Substitutions in a minibinder against a Streptomyces dehydrogenase

The binder covers a largely nonpolar surface of a Streptomyces prephenate/arogenate dehydrogenase domain-containing protein, formed by an alanine-rich helix, part of another helix, and neighboring strands and loops. The binder, 70 residues long, meets it with helices 1 and 3.

Target sequence: MRTALVIGTGLVGTSAALALAGRGIHVHLVDHDPESARTAAALGAGTDEPPEGRVDLAVVAVPPAHTATVLAAAMRAGAARGYLDVASVKGGPRRELEALGVDLTPYIGTHPMAGKERSGPLAATADLFEGRPWVLTPTRDTDTEVLNLALELVALCRAVPWSWTPTPTTGPSPSSPTPRS

Starting binder: SLTKLEQLMLFVENIDEVEDIAEDVLEEAAEKGWTKEEAVENFNERISDFLGVEITKEFVAPFFDYFYDN

This is the structural model for those sequences.
């Protein structure tokens, strides 16, 4: 991974961007509040300029109400080689993405377990995820490229990858998580 | 002549207003008996006017179709 687009510069998005930027990844930032993206850039999380072309990974860290719409917009724009969100609990935005008619092959649902929730980029820190679980929810149709990009993100954030296999009726089971390294 | 990535950035930066415009267009389409195609044209015009730049219809039409059908 050399380039990333982080969409949503709240606590989780900016913290992931800081960790990536600290490892030499070129990070582009965007938020529905442009001041939030500028603040994250000023903290060293990346740039608030658009990417000039397709990035390796798009990280969608927007509120749940916008997650599906933003993922679909990024996919239709061809913004990245792989796409993930950070709010995938109980199957995440998958049903809504299917209704939006996007190919889910380059997408993987994820959820970092980063302790207490805080808001805004000023609460962000590059070590937010360090030593904590980051749940990945691949399906049988998930492309190996996006799974590997997600595992690389988790490693660059010094988190512990866990794998939950979602089902149509129950979602991730706590008794099933398997750490990945 | 915005690139798709520039259109994505504008869409994300204005997501709340894009959704509000979609709801307004849906209400007007139902009230005036617009076809889906007429509604998509109106939606694209309003989005382009709000953003102050021309947005490609192929980019915005699927989002309006999602709101229309859901």
């Amino acid at each position: 991974m050399r380039t990333a687009l982080v969409i949503g510069t709240g606590l989780v998005g900016t913290s992931a961007a800081l960790a990536l930027a600290g490892r030499g990844i070129h990070v582009h930032l965007v938020d529905h509040d442009p001041e939030s993206a500028r603040t994250a850039a000023a903290l060293g999380a990346g740039t608030d300029e658009p990417p000039e072309g397709r990035v390796d990974l798009a990280v969608v860290a927007v509120p749940p109400a916008h997650t599906a719409t933003v993922l679909a917009a990024a996919m239709r724009a061809g913004a990245a080689r792989g796409y993930l969100d950070v709010a995938s609990v109980k199957g995440g935005p998958r049903r809504e993405l299917e209704a939006l008619g996007v190919d889910l092959t380059p997408y993987i649902g994820t959820h970092p377990m980063a302790g207490k929730e805080r808001s805004g980029p000023l609460a962000a820190t590059a070590d937010l995820f360090e030593g904590r679980p980051w749940v990945l929810t691949p399906t049988r149709d998930t492309d190996t490229e996006v799974l590997n990009l997600a595992l690389e993100l988790v490693a660059l954030c010094r988190a512990v990858p866990w794998s939950w296999t979602p089902t149509p009726t129950t979602g991730p089971s706590p008794s099933s998580p398997t750490p990945r390294s | 002549s915005l690139t798709k990535l520039e259109q994505l950035m504008l869409f994300v930066e204005n997501i709340d207003e894009v959704e509000d415009i979609a709801e307004d267009v849906l209400e007007e389409a139902a009230e005036k008996g617009w076809t889906k195609e007429e509604a998509v044209e109106n939606f694209n015009e309003r989005i382009s006017d709000f953003l102050g730049v021309e947005i490609t219809k192929e980019f915005v039409a699927p989002f309006f179709d999602y709101f229309y059908d859901n």

All structures and effects on binding described here come from computation, not experiment. Each variant is compared with the reference, the best design so far.

1. What does Tyr66 to Leu do in binder helix 3? Result: Computed binding goes up, and this becomes the reference. Tyrosine touches the target's Ala99 and Leu100; leucine keeps Leu100 and reaches Thr69 and Ala72. The smaller side chain may fit better between the target's helices, though binder Phe11 loses its contacts.

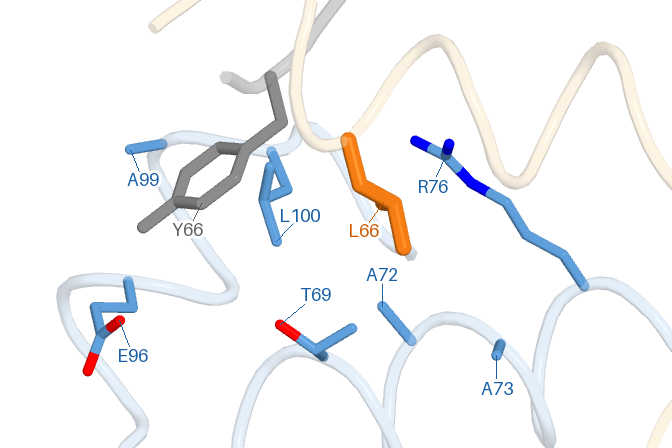
Tyr66 to Leu near target Thr69, Ala72 and Leu100, with the old side chain gray, the new orange and target residues blue. Only one of the repeated predictions is pictured each time, with dashes for its possible hydrogen bonds; the discussion ignores those that don't recur across predictions.

2. How do Leu5 to Met, Met9 to Phe, Glu13 to Gln and Phe59 to Ile fare together? Result: The calculation favors them, and all four carry forward. In helix 1, Phe9 keeps methionine's contacts with target Val30, Glu49 and Pro50 and adds Leu5 and Pro51. Binder Met5 gives up target Gly53, while Gln13 and Ile59 retain target Val30 and Ala77, respectively. The ring plausibly helps, but no substitution is isolated here.

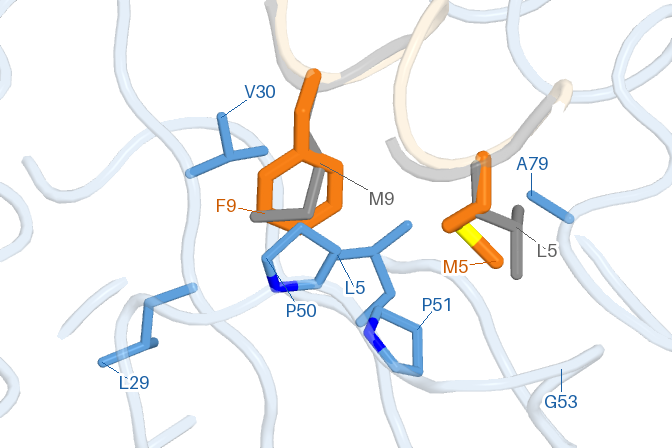
Met9 to Phe and Leu5 to Met, with target Leu5, Val30, Pro50 and Pro51.

3. What follows from Met5 to Gln, Phe9 to Trp, Phe11 to Ser and Leu66 to Phe? Result: A large predicted loss. Gln5 adds hydrogen bonds to the backbone of target Gly53 and Ala79, and Trp9 spreads further. However, Ser11 loses target Ala73 and Phe66 loses target Leu100. The cost cannot be assigned to one substitution.

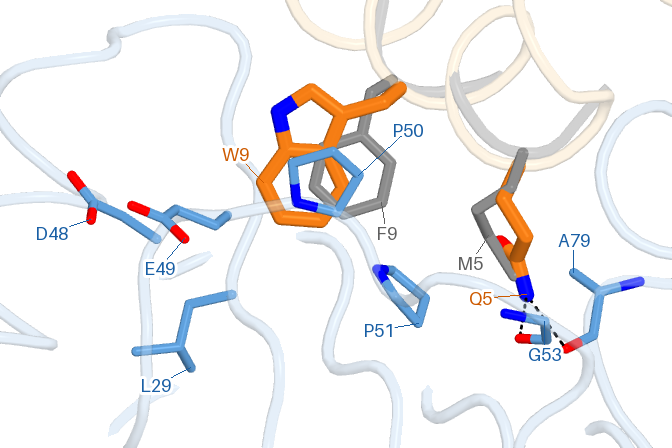
Phe9 to Trp and Met5 to Gln, with target Pro50, Pro51, Gly53 and Ala79.

4. What about Leu8 to Arg in helix 1? Result: The calculation strongly disfavors it. Leucine rests against target Ala73, Ala74 and Ala77, whereas the arginine variant cannot be placed reliably. These alanines probably offer a long, charged side chain neither room nor a polar partner.

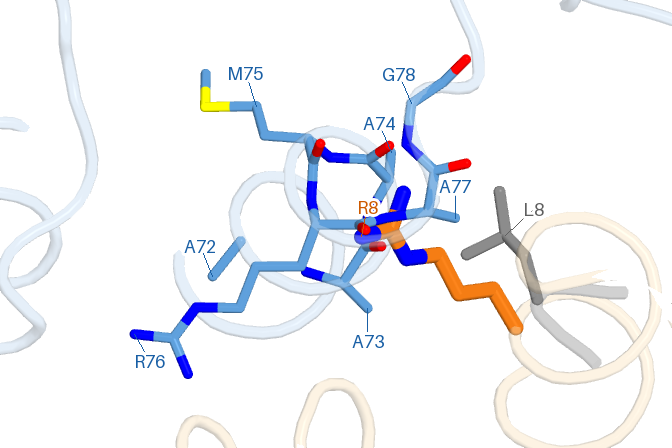
Leu8 to Arg, overlaid on the reference pose, beside target Ala73, Ala74 and Ala77.

5. How does binding respond to Phe9 to Trp, Phe11 to Met, Glu58 to Asp and Phe63 to Leu? Result: Computed binding goes down. Trp9 adds target His28 and Leu29, and Leu63 adds target Ala73. Meanwhile, Met11 has no lasting contact, the shorter Asp58 only grazes target Arg76, and binder Pro62 loses target Leu100. The individual effects remain unresolved.

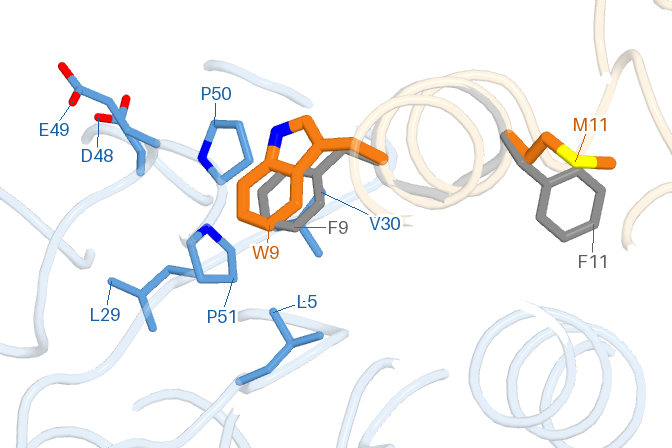
Phe9 to Trp and Phe11 to Met, with target Leu29, Val30 and Pro50.

6. What happens with Gln13 to Leu in helix 1? Result: This variant is expected to be a weaker binder. Glutamine lies against target Val30; leucine meets target Pro34 instead, and binder Phe9 loses target Glu49. Leaving Val30 may outweigh the new nonpolar contact.

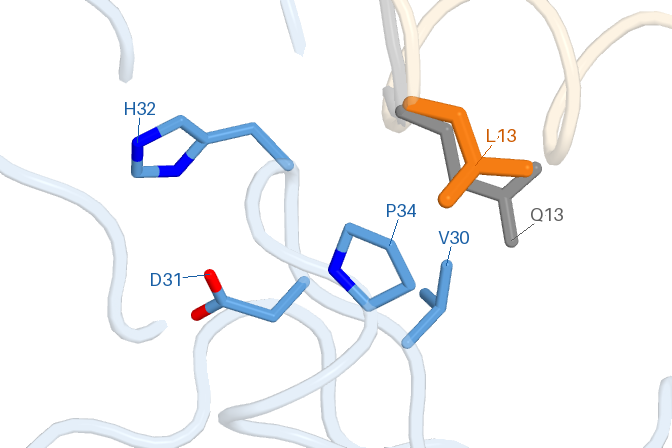
Gln13 to Leu, with target Val30 and Pro34.

7. What comes of Phe9 to Leu, Glu19 to Lys, Glu58 to Lys and Phe63 to Leu? Result: The combination is far inferior by the score. Leu9 retains only target Val30 and Pro50, while Leu63 keeps target Thr69. Like the glutamates they replace, Lys19 and Lys58 merely skim target His66 and Arg76, respectively. Lost packing at position 9 is a likely contributor, and positive charge near arginine might be another.

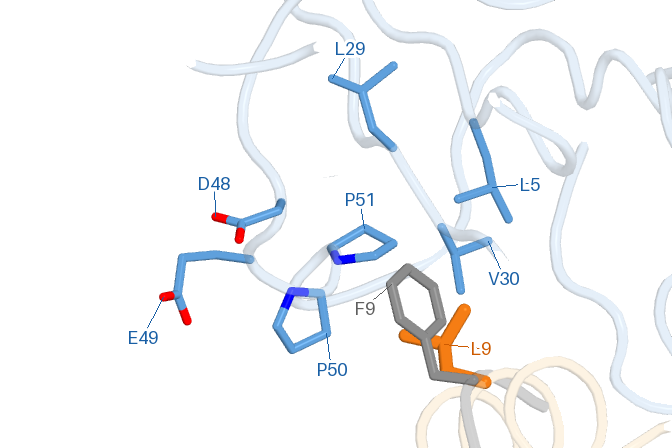
Phe9 to Leu, with target Leu5, Val30, Pro50 and Pro51.

8. How does Ile15 to Thr fare in helix 1? Result: Computed binding drops sharply. Isoleucine sits against target His66, which the smaller, more polar threonine scarcely reaches. That ring seems to need a substantial nonpolar neighbor.

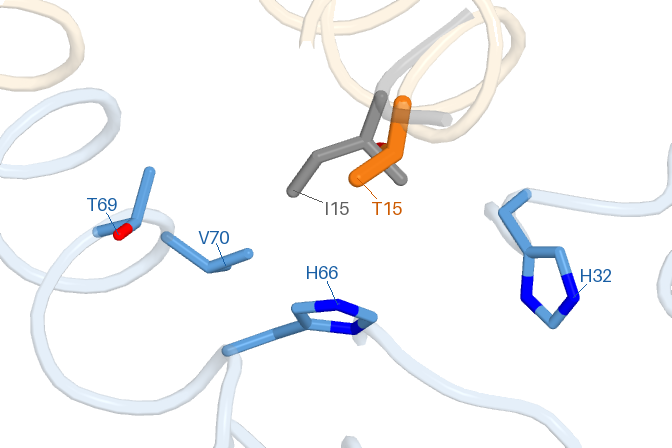
Ile15 to Thr, with target His66, Thr69 and Val70.

9. And Ile15 to Glu? Result: The predicted loss is large. Glutamate keeps the contact with target His66 and adds a hydrogen bond to it. That bond may not repay the cost of shielding a charge from water where isoleucine sat.

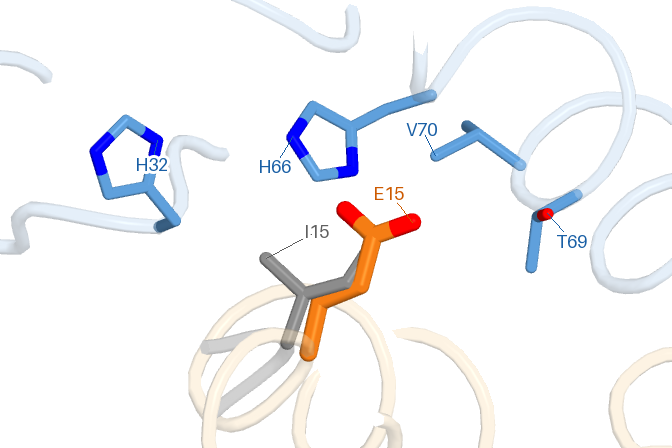
Ile15 to Glu, with target His32, His66 and Val70.

10. What does Phe9 to Leu do alone? Result: A much weaker binder is expected. Leucine keeps target Leu5, Val30 and Pro50 but loses Glu49 and Pro51, and binder Val12 loses target Asp31. The broad ring apparently bridges the target's strands and proline loop in a way leucine cannot.

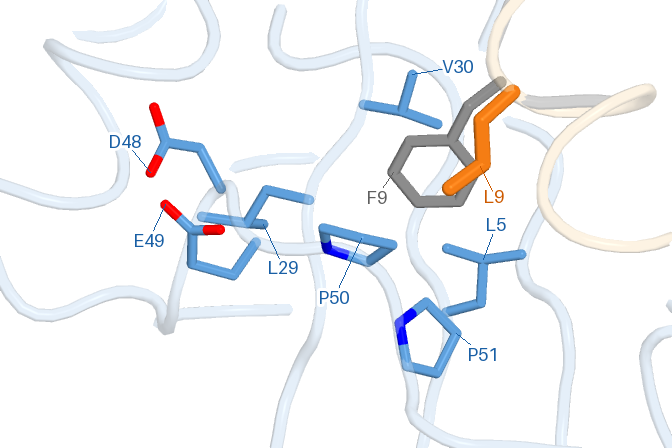
Phe9 to Leu, with target Val30, Glu49, Pro50 and Pro51.

11. What is the effect of Val12 to Ser, Ile59 to Lys, Pro62 to Met and Asp65 to Pro? Result: They are heavily disfavored by the calculation. The binder's position becomes uncertain, so new contacts cannot be read. In the reference, Val12 meets target Ile7, Val30 and Asp31; Ile59 meets Ala77; Pro62 meets Ala72, Arg76 and Leu100; and Asp65 brushes Leu100. Polar replacements could spoil this packing, and the new proline could distort helix 3.

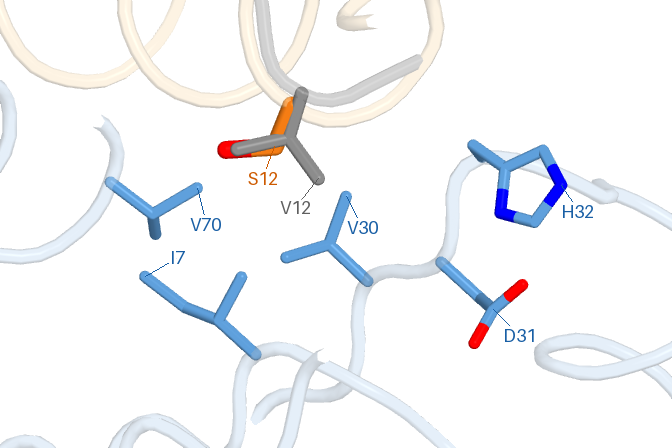
Val12 to Ser, with target Ile7, Val30 and Asp31.

12. How do Met5 to Ile, Phe9 to His, Ile15 to Gln and Pro62 to Ala compare? Result: Computed binding falls steeply. No dependable arrangement of the complex emerges. The replaced side chains touch the target's proline loop, strands, His66 and Arg76, so several supports change at once. Added polarity at binder positions 9 and 15 is a possible cause.

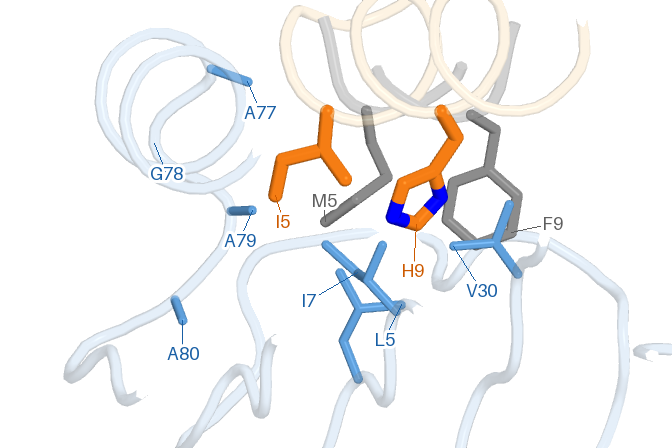
Phe9 to His and Met5 to Ile, overlaid on the reference pose, with target Leu5, Val30 and Ala79.

13. What does Phe11 to Ile do in helix 1? Result: It brings a large predicted gain and becomes the reference. Phenylalanine touches target Ala73, whereas isoleucine has no persistent target contact. Binder Phe63 gains target Val70 and Ala73, and binder Glu6 gains target Pro50. The benefit may be indirect, with isoleucine letting its neighbors settle. Serine and methionine appear here only alongside other substitutions, so their own effects are unknown.

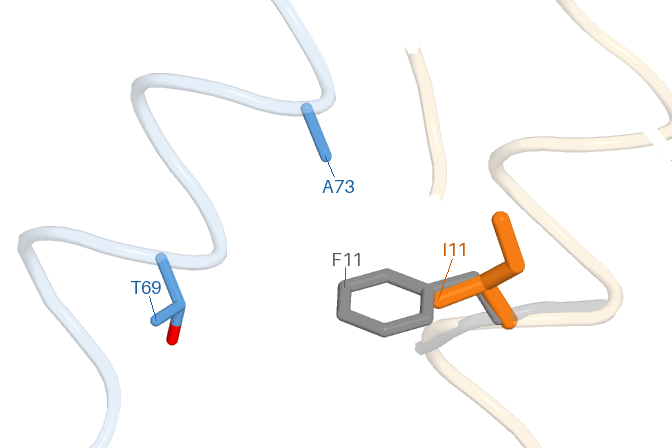
Phe11 to Ile, with target Thr69 and Ala73.

14. What follows from Pro62 to Gly in helix 3? Result: By the score, it is much inferior. Proline contacts target Ala72, Arg76 and Leu100; glycine only grazes the last two. Binder Asp65 gains target Leu100, but binder Phe63 loses target Val70 and Ala73. Proline probably supplies both packing and backbone rigidity.

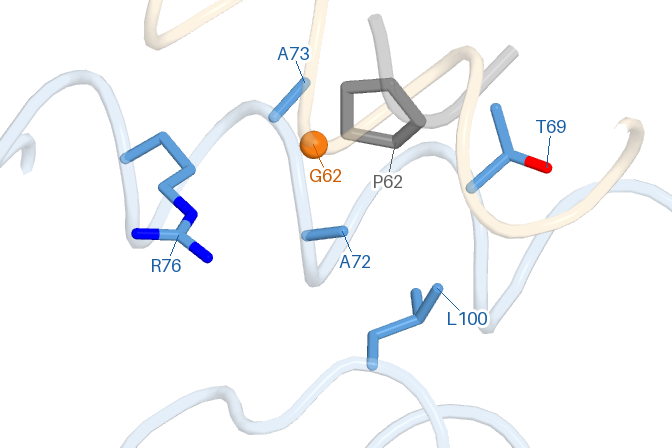
Pro62 to Gly, with target Ala72, Arg76 and Leu100.

15. How does Leu8 to Ile fare? Result: The calculation disfavors it by a wide margin. Isoleucine keeps target Ala73 and Ala74 and adds Ala77, while binder Gln13 loses target Val30. The contacts do not readily explain so large an effect; branching close to the backbone may fit poorly here.

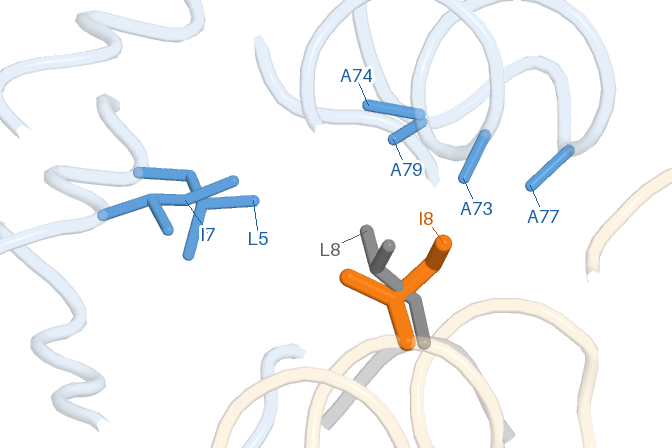
Leu8 to Ile, with target Ala73, Ala74 and Ala77.

The best design is variant 13, which also carries the substitutions of variants 1 and 2. It has a confidently modelled interface and is predicted to bind far better than the start.

Final binder: SLTKMEQLFLIVQNIDEVEDIAEDVLEEAAEKGWTKEEAVENFNERISDFLGVEITKEIVAPFFDLFYDN

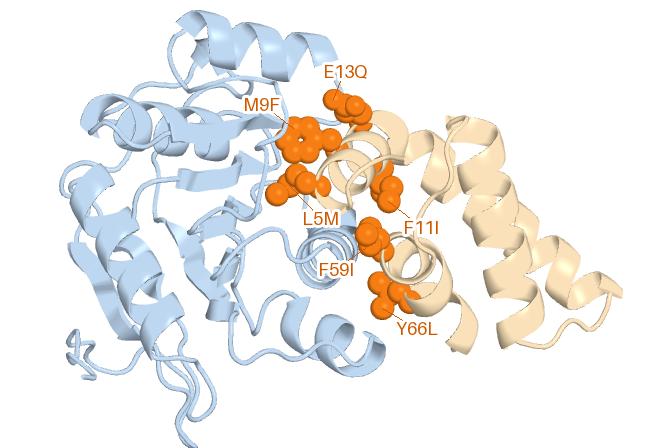
The final complex, with the target pale blue, the binder pale orange and side chains that differ from the start as orange spheres.

The predictions favor well-fitted nonpolar side chains on this target. In binder helix 1, they favor Leu8 against the target's alanines, Phe9 across its strands and proline loop, and Ile15 against its His66, with Ile11 and Gln13 in support. In helix 3, they favor Pro62 and Leu66 near target Leu100. Binder Met5, Val12, Ile59 and Phe63 also form the interface, though none is tested alone. The calculation argues against arginine or isoleucine at binder position 8, leucine at 9 or 13, polar residues at 15 and glycine at 62. Extra contacts or hydrogen bonds do not by themselves ensure a predicted gain.